The starting design is a nanobody that sits against an NlpC/P60 domain-containing protein from Streptosporangiaceae, using its framework and all three CDRs to cover a short helix and nearby loops. Every structure here, and every gain or loss in binding, is a computational estimate rather than a measurement.

Target: MLTSSAFAVPVSADDTVTVTVTKVTPAAAERTAFPKKALPKNALPKKAAEPPVGAKSSRAARQRAKATRAVKVAKRHIGDPYRWGATGPSAFDCSGLVQFAWRKAGVRLPRTTWSIRGAVPKKVSWRHLKAGDLIFTSGGGHVGMYVGNGKMIHAPRSGARVRIDRLDSYRRRTFAGAVRPGT

Starting design: QVQLQESGGGLVQPGGSLRLSCAASGFTSSNYVDSWVRQAPGEGREWVSAIFSKSGKTYYADSVKGRFTIARDNVKNTLYLLMDSLKSDDTAVYYCAREELGKTGSDEIVIWGQGTQVTVSS

Modelled complex:
């Protein structure tokens, strides 16, 4: 295939990928035990309609609903191949997966891992992760989505497929921050 | 036509310094992220550093913190990477990239340069 320069453009209905794929490898991460009590359960909204008013509680419920949707979308893509530059619907790189999932939840994210890390205003600490939060590892070169119970979903690297991995000692040691979209 | 062009690579001894430049032309947005990404022989690309045009916030990979500095010259529309205390592990082709940030559509376009070779060899 060609070595043409290729840049991720929204590929809604088009699966054409023109990628000058030079391998982009996130730094490796070790497994680590995740704090057991830090995280609330999946925040699926219980109601079809929003209550009027109610300040922070309504906003929080809406964010939890979007996060639940983003997690569900990402999980439907377990087994899809990693491809650098890909944004779905059938192949992804690490930032492409989380971007695709959150877009389906109604939240637009920038394309690259580092632009997502810097542009999403709500920063989250390791001990306060909730499902849907985006986790940056490998010095900020890799991103996955927290799915609860000390686990994240991600597209790991060339040759791998979308999968769920534990937040092991590697990921704890290389943790470079987390952000919460949709707030 | 938008374009990024890197320059300033070369051969340097361990402990040495280099400044990379990335000249941008044809871009019209003032809201973007500029970044450096490198690729060592036989390896995938590794993100190095980024700077946001609006906030001026900078970010660095752990492997380069304290040694590399990203900067922009808005008048010349040029991105820089100042590299100090270079090690053999820094040997790579260095690419600059620009991601324009916007409300729709433009958030997904990343423009890459052609790269400049940095070789750190004793």
């Amino acid at each position: 295939m060609l070595t043409s320069s290729a840049f991720a453009v929204p590929v809604s209905a088009d699966d054409t990928v023109t990628v000058t794929v030079t391998k982009v490898t996130p730094a490796a991460a070790e497994r680590t035990a995740f704090p057991k009590k830090a995280l609330p359960k999946n925040a699926l909204p219980k109601k079809a309609a929003e209550p009027p008013v109610g300040a922070k509680s309504s906003r929080a419920a809406r964010q939890r609903a979007k996060a639940t949707r983003a997690v569900k979308v990402a999980k439907r893509h377990i087994g899809d191949p990693y491809r650098w530059g890909a944004t779905g619907p059938s192949a992804f790189d690490c930032s492409g997966l989380v971007q695709f999932a959150w877009r389906k939840a109604g939240v637009r994210l920038p394309r690259t891992t580092w632009s997502i890390r810097g542009a999403v205003p709500k920063k989250v600490s390791w001990r306060h992760l909730k499902a849907g939060d985006l986790i940056f590892t490998s010095g900020g070169g890799h991103v996955g989505m927290y799915v609860g119970n000390g686990k994240m979903i991600h597209a790991p690297r060339s040759g791998a497929r979308v999968r769920i991995d534990r937040l092991d000692s590697y990921r704890r040691r290389t943790f470079a921050g987390a952000v919460r979209p949709g707030t | 036509q938008v374009q990024l062009q890197e320059s300033g690579g070369g051969l340097v001894q361990p402990g040495g310094s280099l400044r990379l430049s990335c000249a941008a032309s044809g871009f019209t947005s003032s809201n973007y992220v500029d970044s450096w990404v490198r690729q060592a022989p036989g390896e995938g690309r590794e993100w190095v550093s980024a700077i946001f045009s609006k906030s001026g916030k900078t970010y660095y990979a752990d492997s380069v913190k304290g040694r590399f500095t990203i900067a922009r010259d808005n008048v010349k529309n040029t991105l820089y990477l100042l590299m100090d205390s270079l090690k053999s592990d820094d040997t790579a082709v260095y690419y600059c990239a620009r991601e324009e940030l916007g409300k729709t559509g433009s958030d997904e376009i990343v423009i890459w340069g052609q790269g400049t070779q940095v070789t750190v060899s004793s």

Numbering is sequential along each chain, with no antibody scheme. Binder S35, V37, W47 and A50 surround target W114, while binder F52 and Y59 lie further along that helix. From CDR3, E99 hydrogen-bonds to the target where a loop enters the helix. In the framework, W112 rests against target W84, and G44 makes a backbone hydrogen bond with target K23.

The first step combines S35→N, A50→D and L101→G. S35 in CDR1 hydrogen-bonds to target W114, A50 in CDR2 touches the same residue, and L101 in CDR3 meets target P110. The trio is flagged as probably looser than the incumbent, the best design so far, in the prediction. No reliable pose emerges. Burying a charge beside the tryptophan could be costly, though the edits cannot be judged separately.

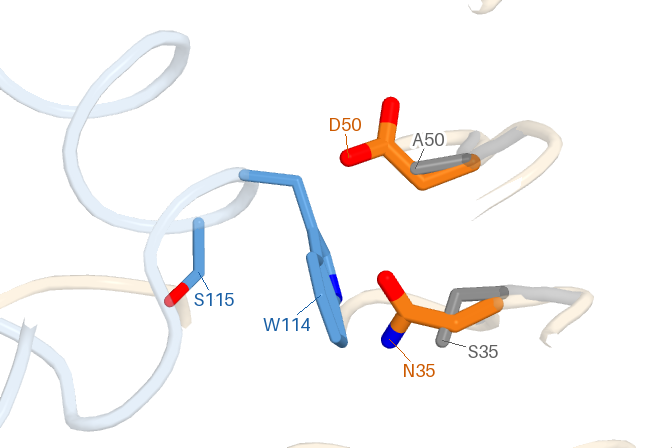
S35→N and A50→D beside target W114 and S115, with old side chains gray, new ones orange and target residues blue. These views use one predicted model apiece and draw its polar contacts as dashes; a bond that most other predictions lack is treated as absent in the text.

Next come S35→I, K103→I and I111→F. S35 bonds to target W114, while in CDR3 K103 grazes target R108 and I111 has no lasting contact. Their predicted effect on binding: probable impairment. The variant cannot be placed with confidence. Isoleucine lacks serine's hydroxyl, so losing the bond to W114 is one plausible contributor.

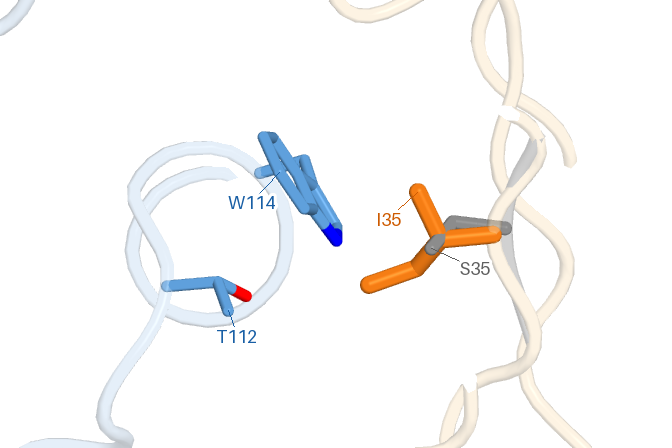
S35→I beside target T112 and W114.

V33→L lengthens a CDR1 side chain that only brushes target W114 and S115. The computed result: a worse binder. There is no dependable pose to inspect, but the space beside the helix may be too tight for leucine.

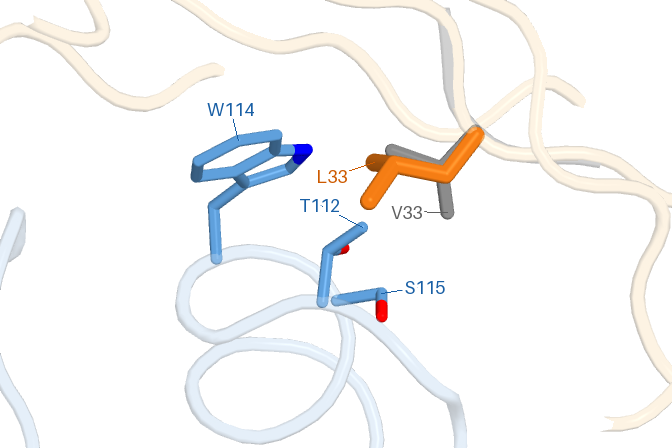
V33→L with target T112, W114 and S115.

F52→T replaces the CDR2 ring lying across target S115, G118 and A119. With threonine in place, the modelled binder appears to underperform the incumbent. Its placement is uncertain. These small target residues offer a shallow surface, which a broad ring probably covers better than a short, polar side chain.

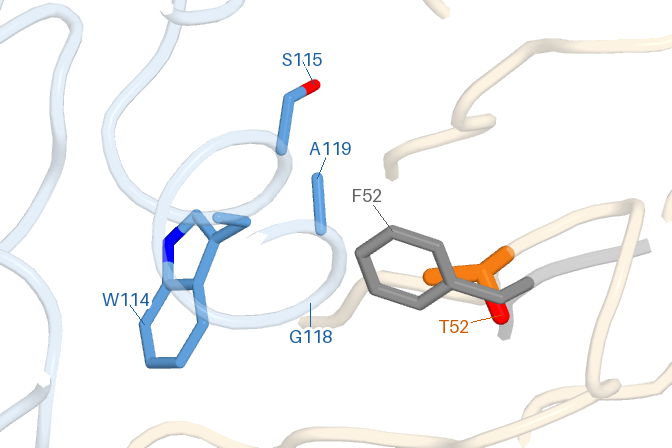
F52→T with target W114, S115, G118 and A119.

G105→H adds a side chain at a CDR3 position with no stable target contact. This edit is flagged as probably tighter in the prediction, and the variant becomes the incumbent. The pose shifts, yet histidine finds no steady partner either, so its contacts do not explain the gain.

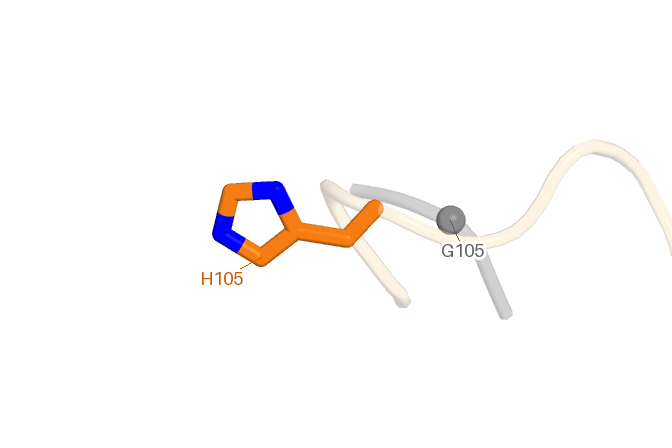
G105→H, with no target residue near enough to draw.

V110→L enlarges the CDR3 residue resting against target R111. Its computed effect on this target: probable impairment. No trustworthy pose results, and valine stays. Leucine may fit poorly with CDR3 as it is arranged in this incumbent.

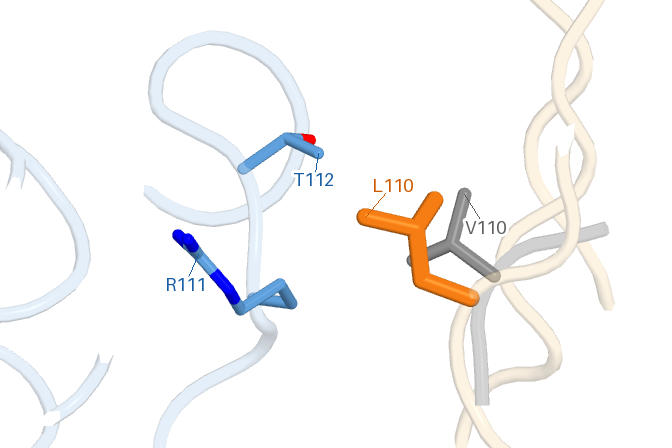
V110→L beside target R111 and T112.

The next step joins F52→Y, E99→N and V110→Y. F52 now covers target S115 and G118, and V110 touches target R111. E99 hydrogen-bonds to the target backbone at R111 and T112 and to the side chains of T112 and S115. The prediction: a much worse binder. No convincing pose is found. Asparagine is shorter than glutamate and uncharged, so it probably cannot sustain that network, although either tyrosine might also crowd the interface.

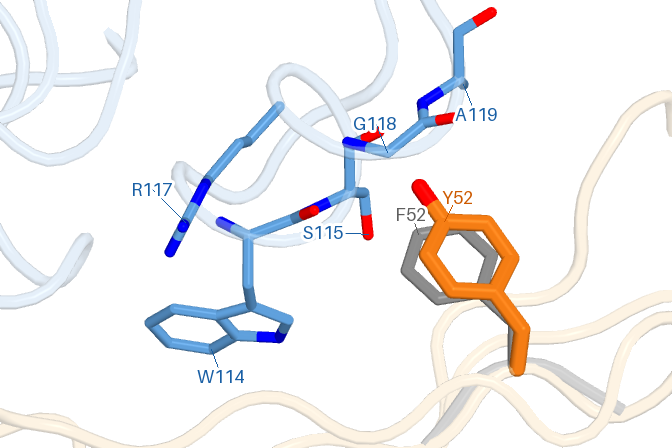
F52→Y with target W114, S115, R117, G118 and A119.

F52→T, E99→T and S106→E alter the same ring and the same hydrogen-bonding glutamate, plus a CDR3 serine with no regular partner. With these in place, the binder is predicted to fall far short of the incumbent. Its position is unresolved. F52→T is already unfavorable alone in the starting design, and threonine at 99 probably cannot reach all of glutamate's partners.

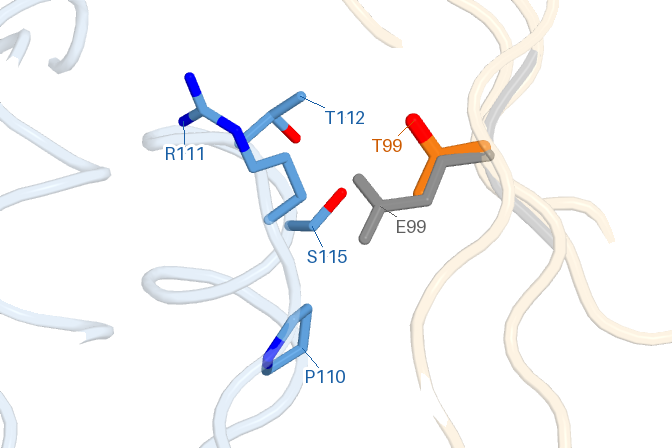
E99→T with target P110, R111, T112 and S115.

H105→G, E108→S and V110→L all fall in CDR3. H105 has no steady contact, E108 lies against target Q99, and V110 against target R111. The set is flagged as probably far tighter in the prediction, and all three edits carry forward. The binder takes a different pose: G105 makes a backbone hydrogen bond to target R108, S108 bonds to the backbone of target R111, and L110 meets target T112. Leucine alone fared worse, and glycine at 105 had lost to histidine, so the benefit seems to depend on context. The smaller serine may let the loop settle where leucine fits, but no variant isolates it.

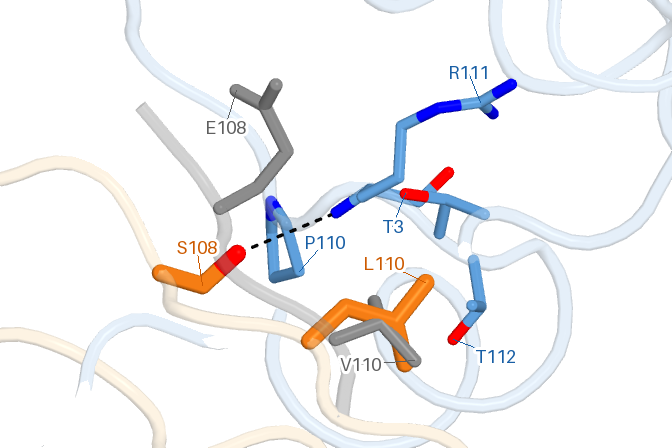
E108→S and V110→L with target T3, P110, R111 and T112.

F27→Y in CDR1 comes with K57→N and Y59→F in CDR2. Of the old residues, only Y59 consistently touches the target, at R117. The expected effect on binding: probable impairment, and a large one. The pose shifts, F59 still meets R117, and the other two remain without steady partners. These contacts leave the loss unexplained.

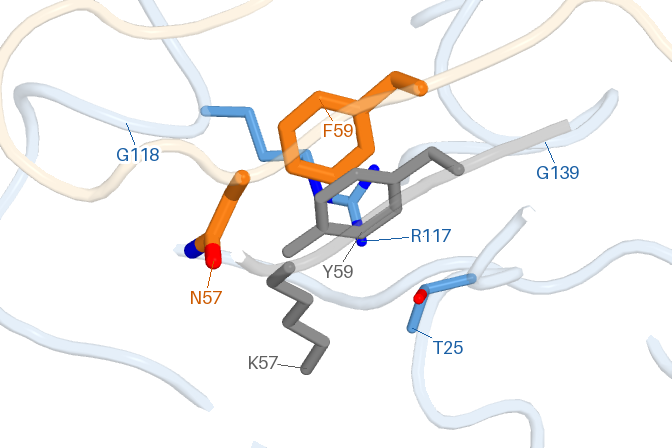
Y59→F and K57→N with target T25, R117, G118 and G139.

S35→Q, G56→L and S106→G follow. S35 bonds to target W114, G56 in CDR2 has no settled contact, and S106 skims target R108. The modelled outcome: a much worse binder. It has no reliable pose. Glutamine, like asparagine and isoleucine before it, is larger than serine, which suggests limited room beside W114, though each came with other edits.

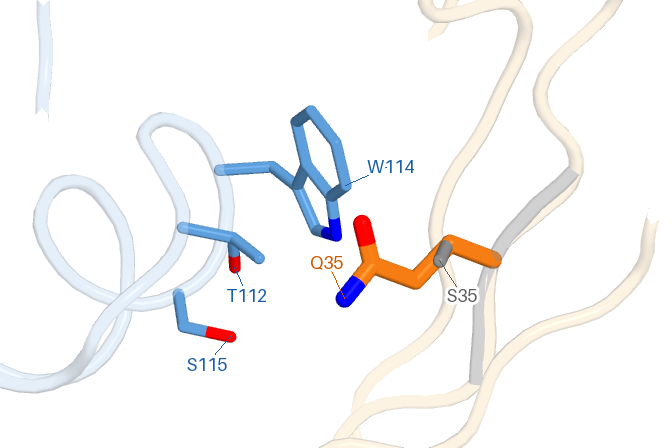
S35→Q with target T112, W114 and S115.

T58→A trims a CDR2 residue that makes no sustained contact with the target. With alanine in place, the binder appears to trail the incumbent in predicted binding. The pose shifts and alanine gains no contact. Any cause is presumably indirect, perhaps weaker support for neighboring binder Y59.

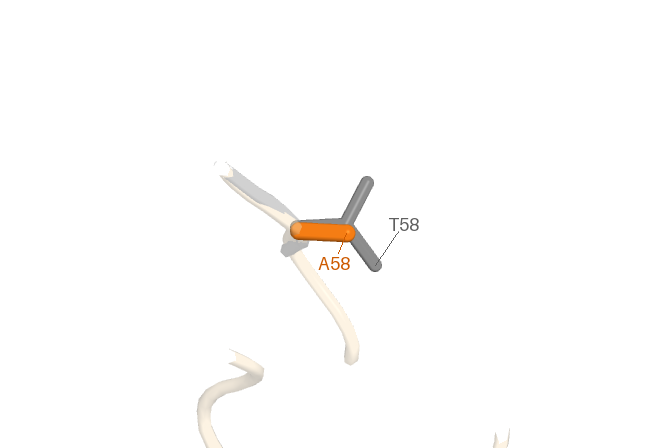
T58→A, with no target residue within drawing distance.

D107→W replaces the CDR3 aspartate that forms a salt bridge with target R108. The prediction flags it as probably looser than the incumbent. Tryptophan finds no stable partner, the pose shifts, and binder W112 loses its contact with target W84. The charge pair likely helps hold the binder in an orientation that also serves the framework.

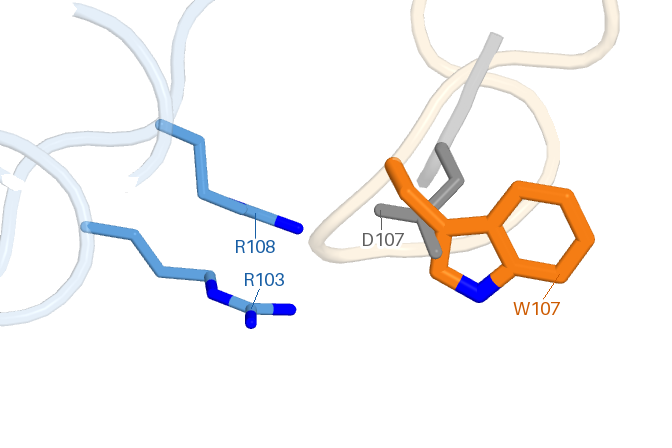
D107→W with target R103 and R108.

L101→I, D107→R and S108→Y change three CDR3 contacts: L101 with target P110, D107 with target R108, and S108 with the backbone of target R111. Their computed effect: probable severe impairment. The variant has no dependable placement. Arginine could repel target R108 and tyrosine may not fit where serine does, but the share of each edit is unknown.

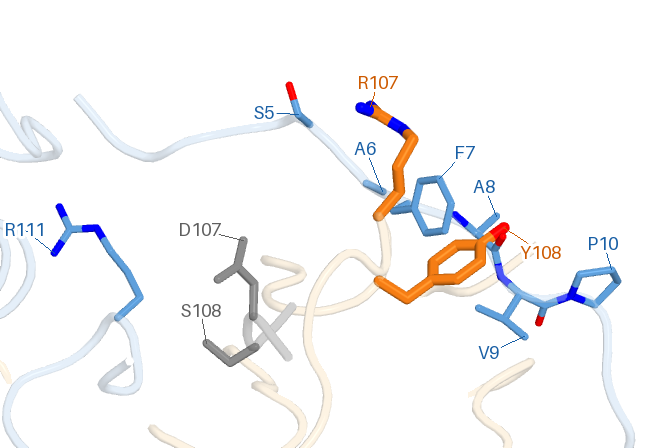
S108→Y and D107→R with target R111 and the stretch from S5 to P10.

E99→Q swaps an acid for an amide at the CDR3 residue bonded to target R111, T112 and S115. The predicted result: a far worse binder. No credible pose remains. Glutamine has nearly the same reach, but it loses the charge and replaces an accepting oxygen with a donor group. The site's backbone amides and hydroxyls probably favor a carboxylate, which also fits the asparagine and threonine variants.

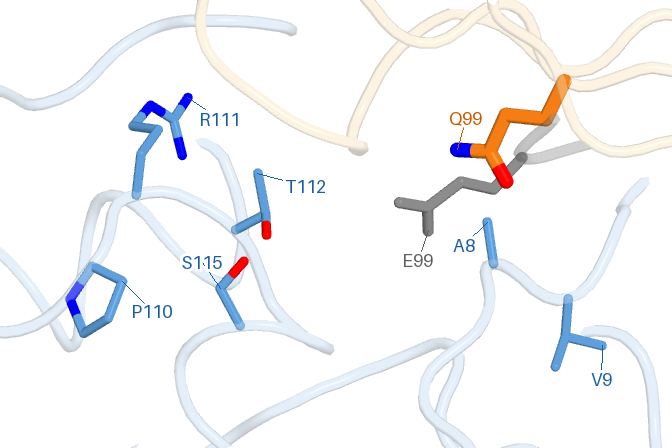
E99→Q with target A8, V9, P110, R111, T112 and S115.

The best design overall comes from the step combining H105→G, E108→S and V110→L. Because position 105 returns to glycine, it differs from the start only by E108→S and V110→L. It is predicted to bind far better than the start, with moderate confidence in the modelled interface.

Final design: QVQLQESGGGLVQPGGSLRLSCAASGFTSSNYVDSWVRQAPGEGREWVSAIFSKSGKTYYADSVKGRFTIARDNVKNTLYLLMDSLKSDDTAVYYCAREELGKTGSDSILIWGQGTQVTVSS

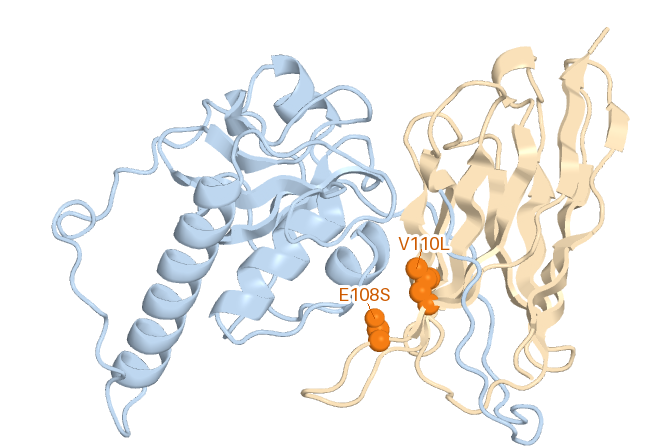
The whole final complex, with the target pale blue, the binder pale orange and the side chains that differ from the start as orange spheres.

The predictions favor a binder that encloses target W114 with small residues, S35 and A50, backed by hydrophobic V37 and W47. Along the helix they prefer a compact valine at binder position 33 and a phenylalanine at 52, with Y59 against target R117. Framework R45 and W112 cover target W84. The strongest single-edit evidence is for glutamate at binder position 99, bonded to target R111, T112 and S115.

Along the target loop from R108 to T112, the favored CDR3 has L101 against the proline, G105 and an acidic D107 engaging target R108, and a small, polar S108 accompanied by L110. The predictions argue against removing either charge at binder 99 or 107, enlarging 33, shrinking 52 or trimming T58, and less directly against bulk or charge beside target W114. They support L110 only in the company of G105 and S108, so those three are best kept together.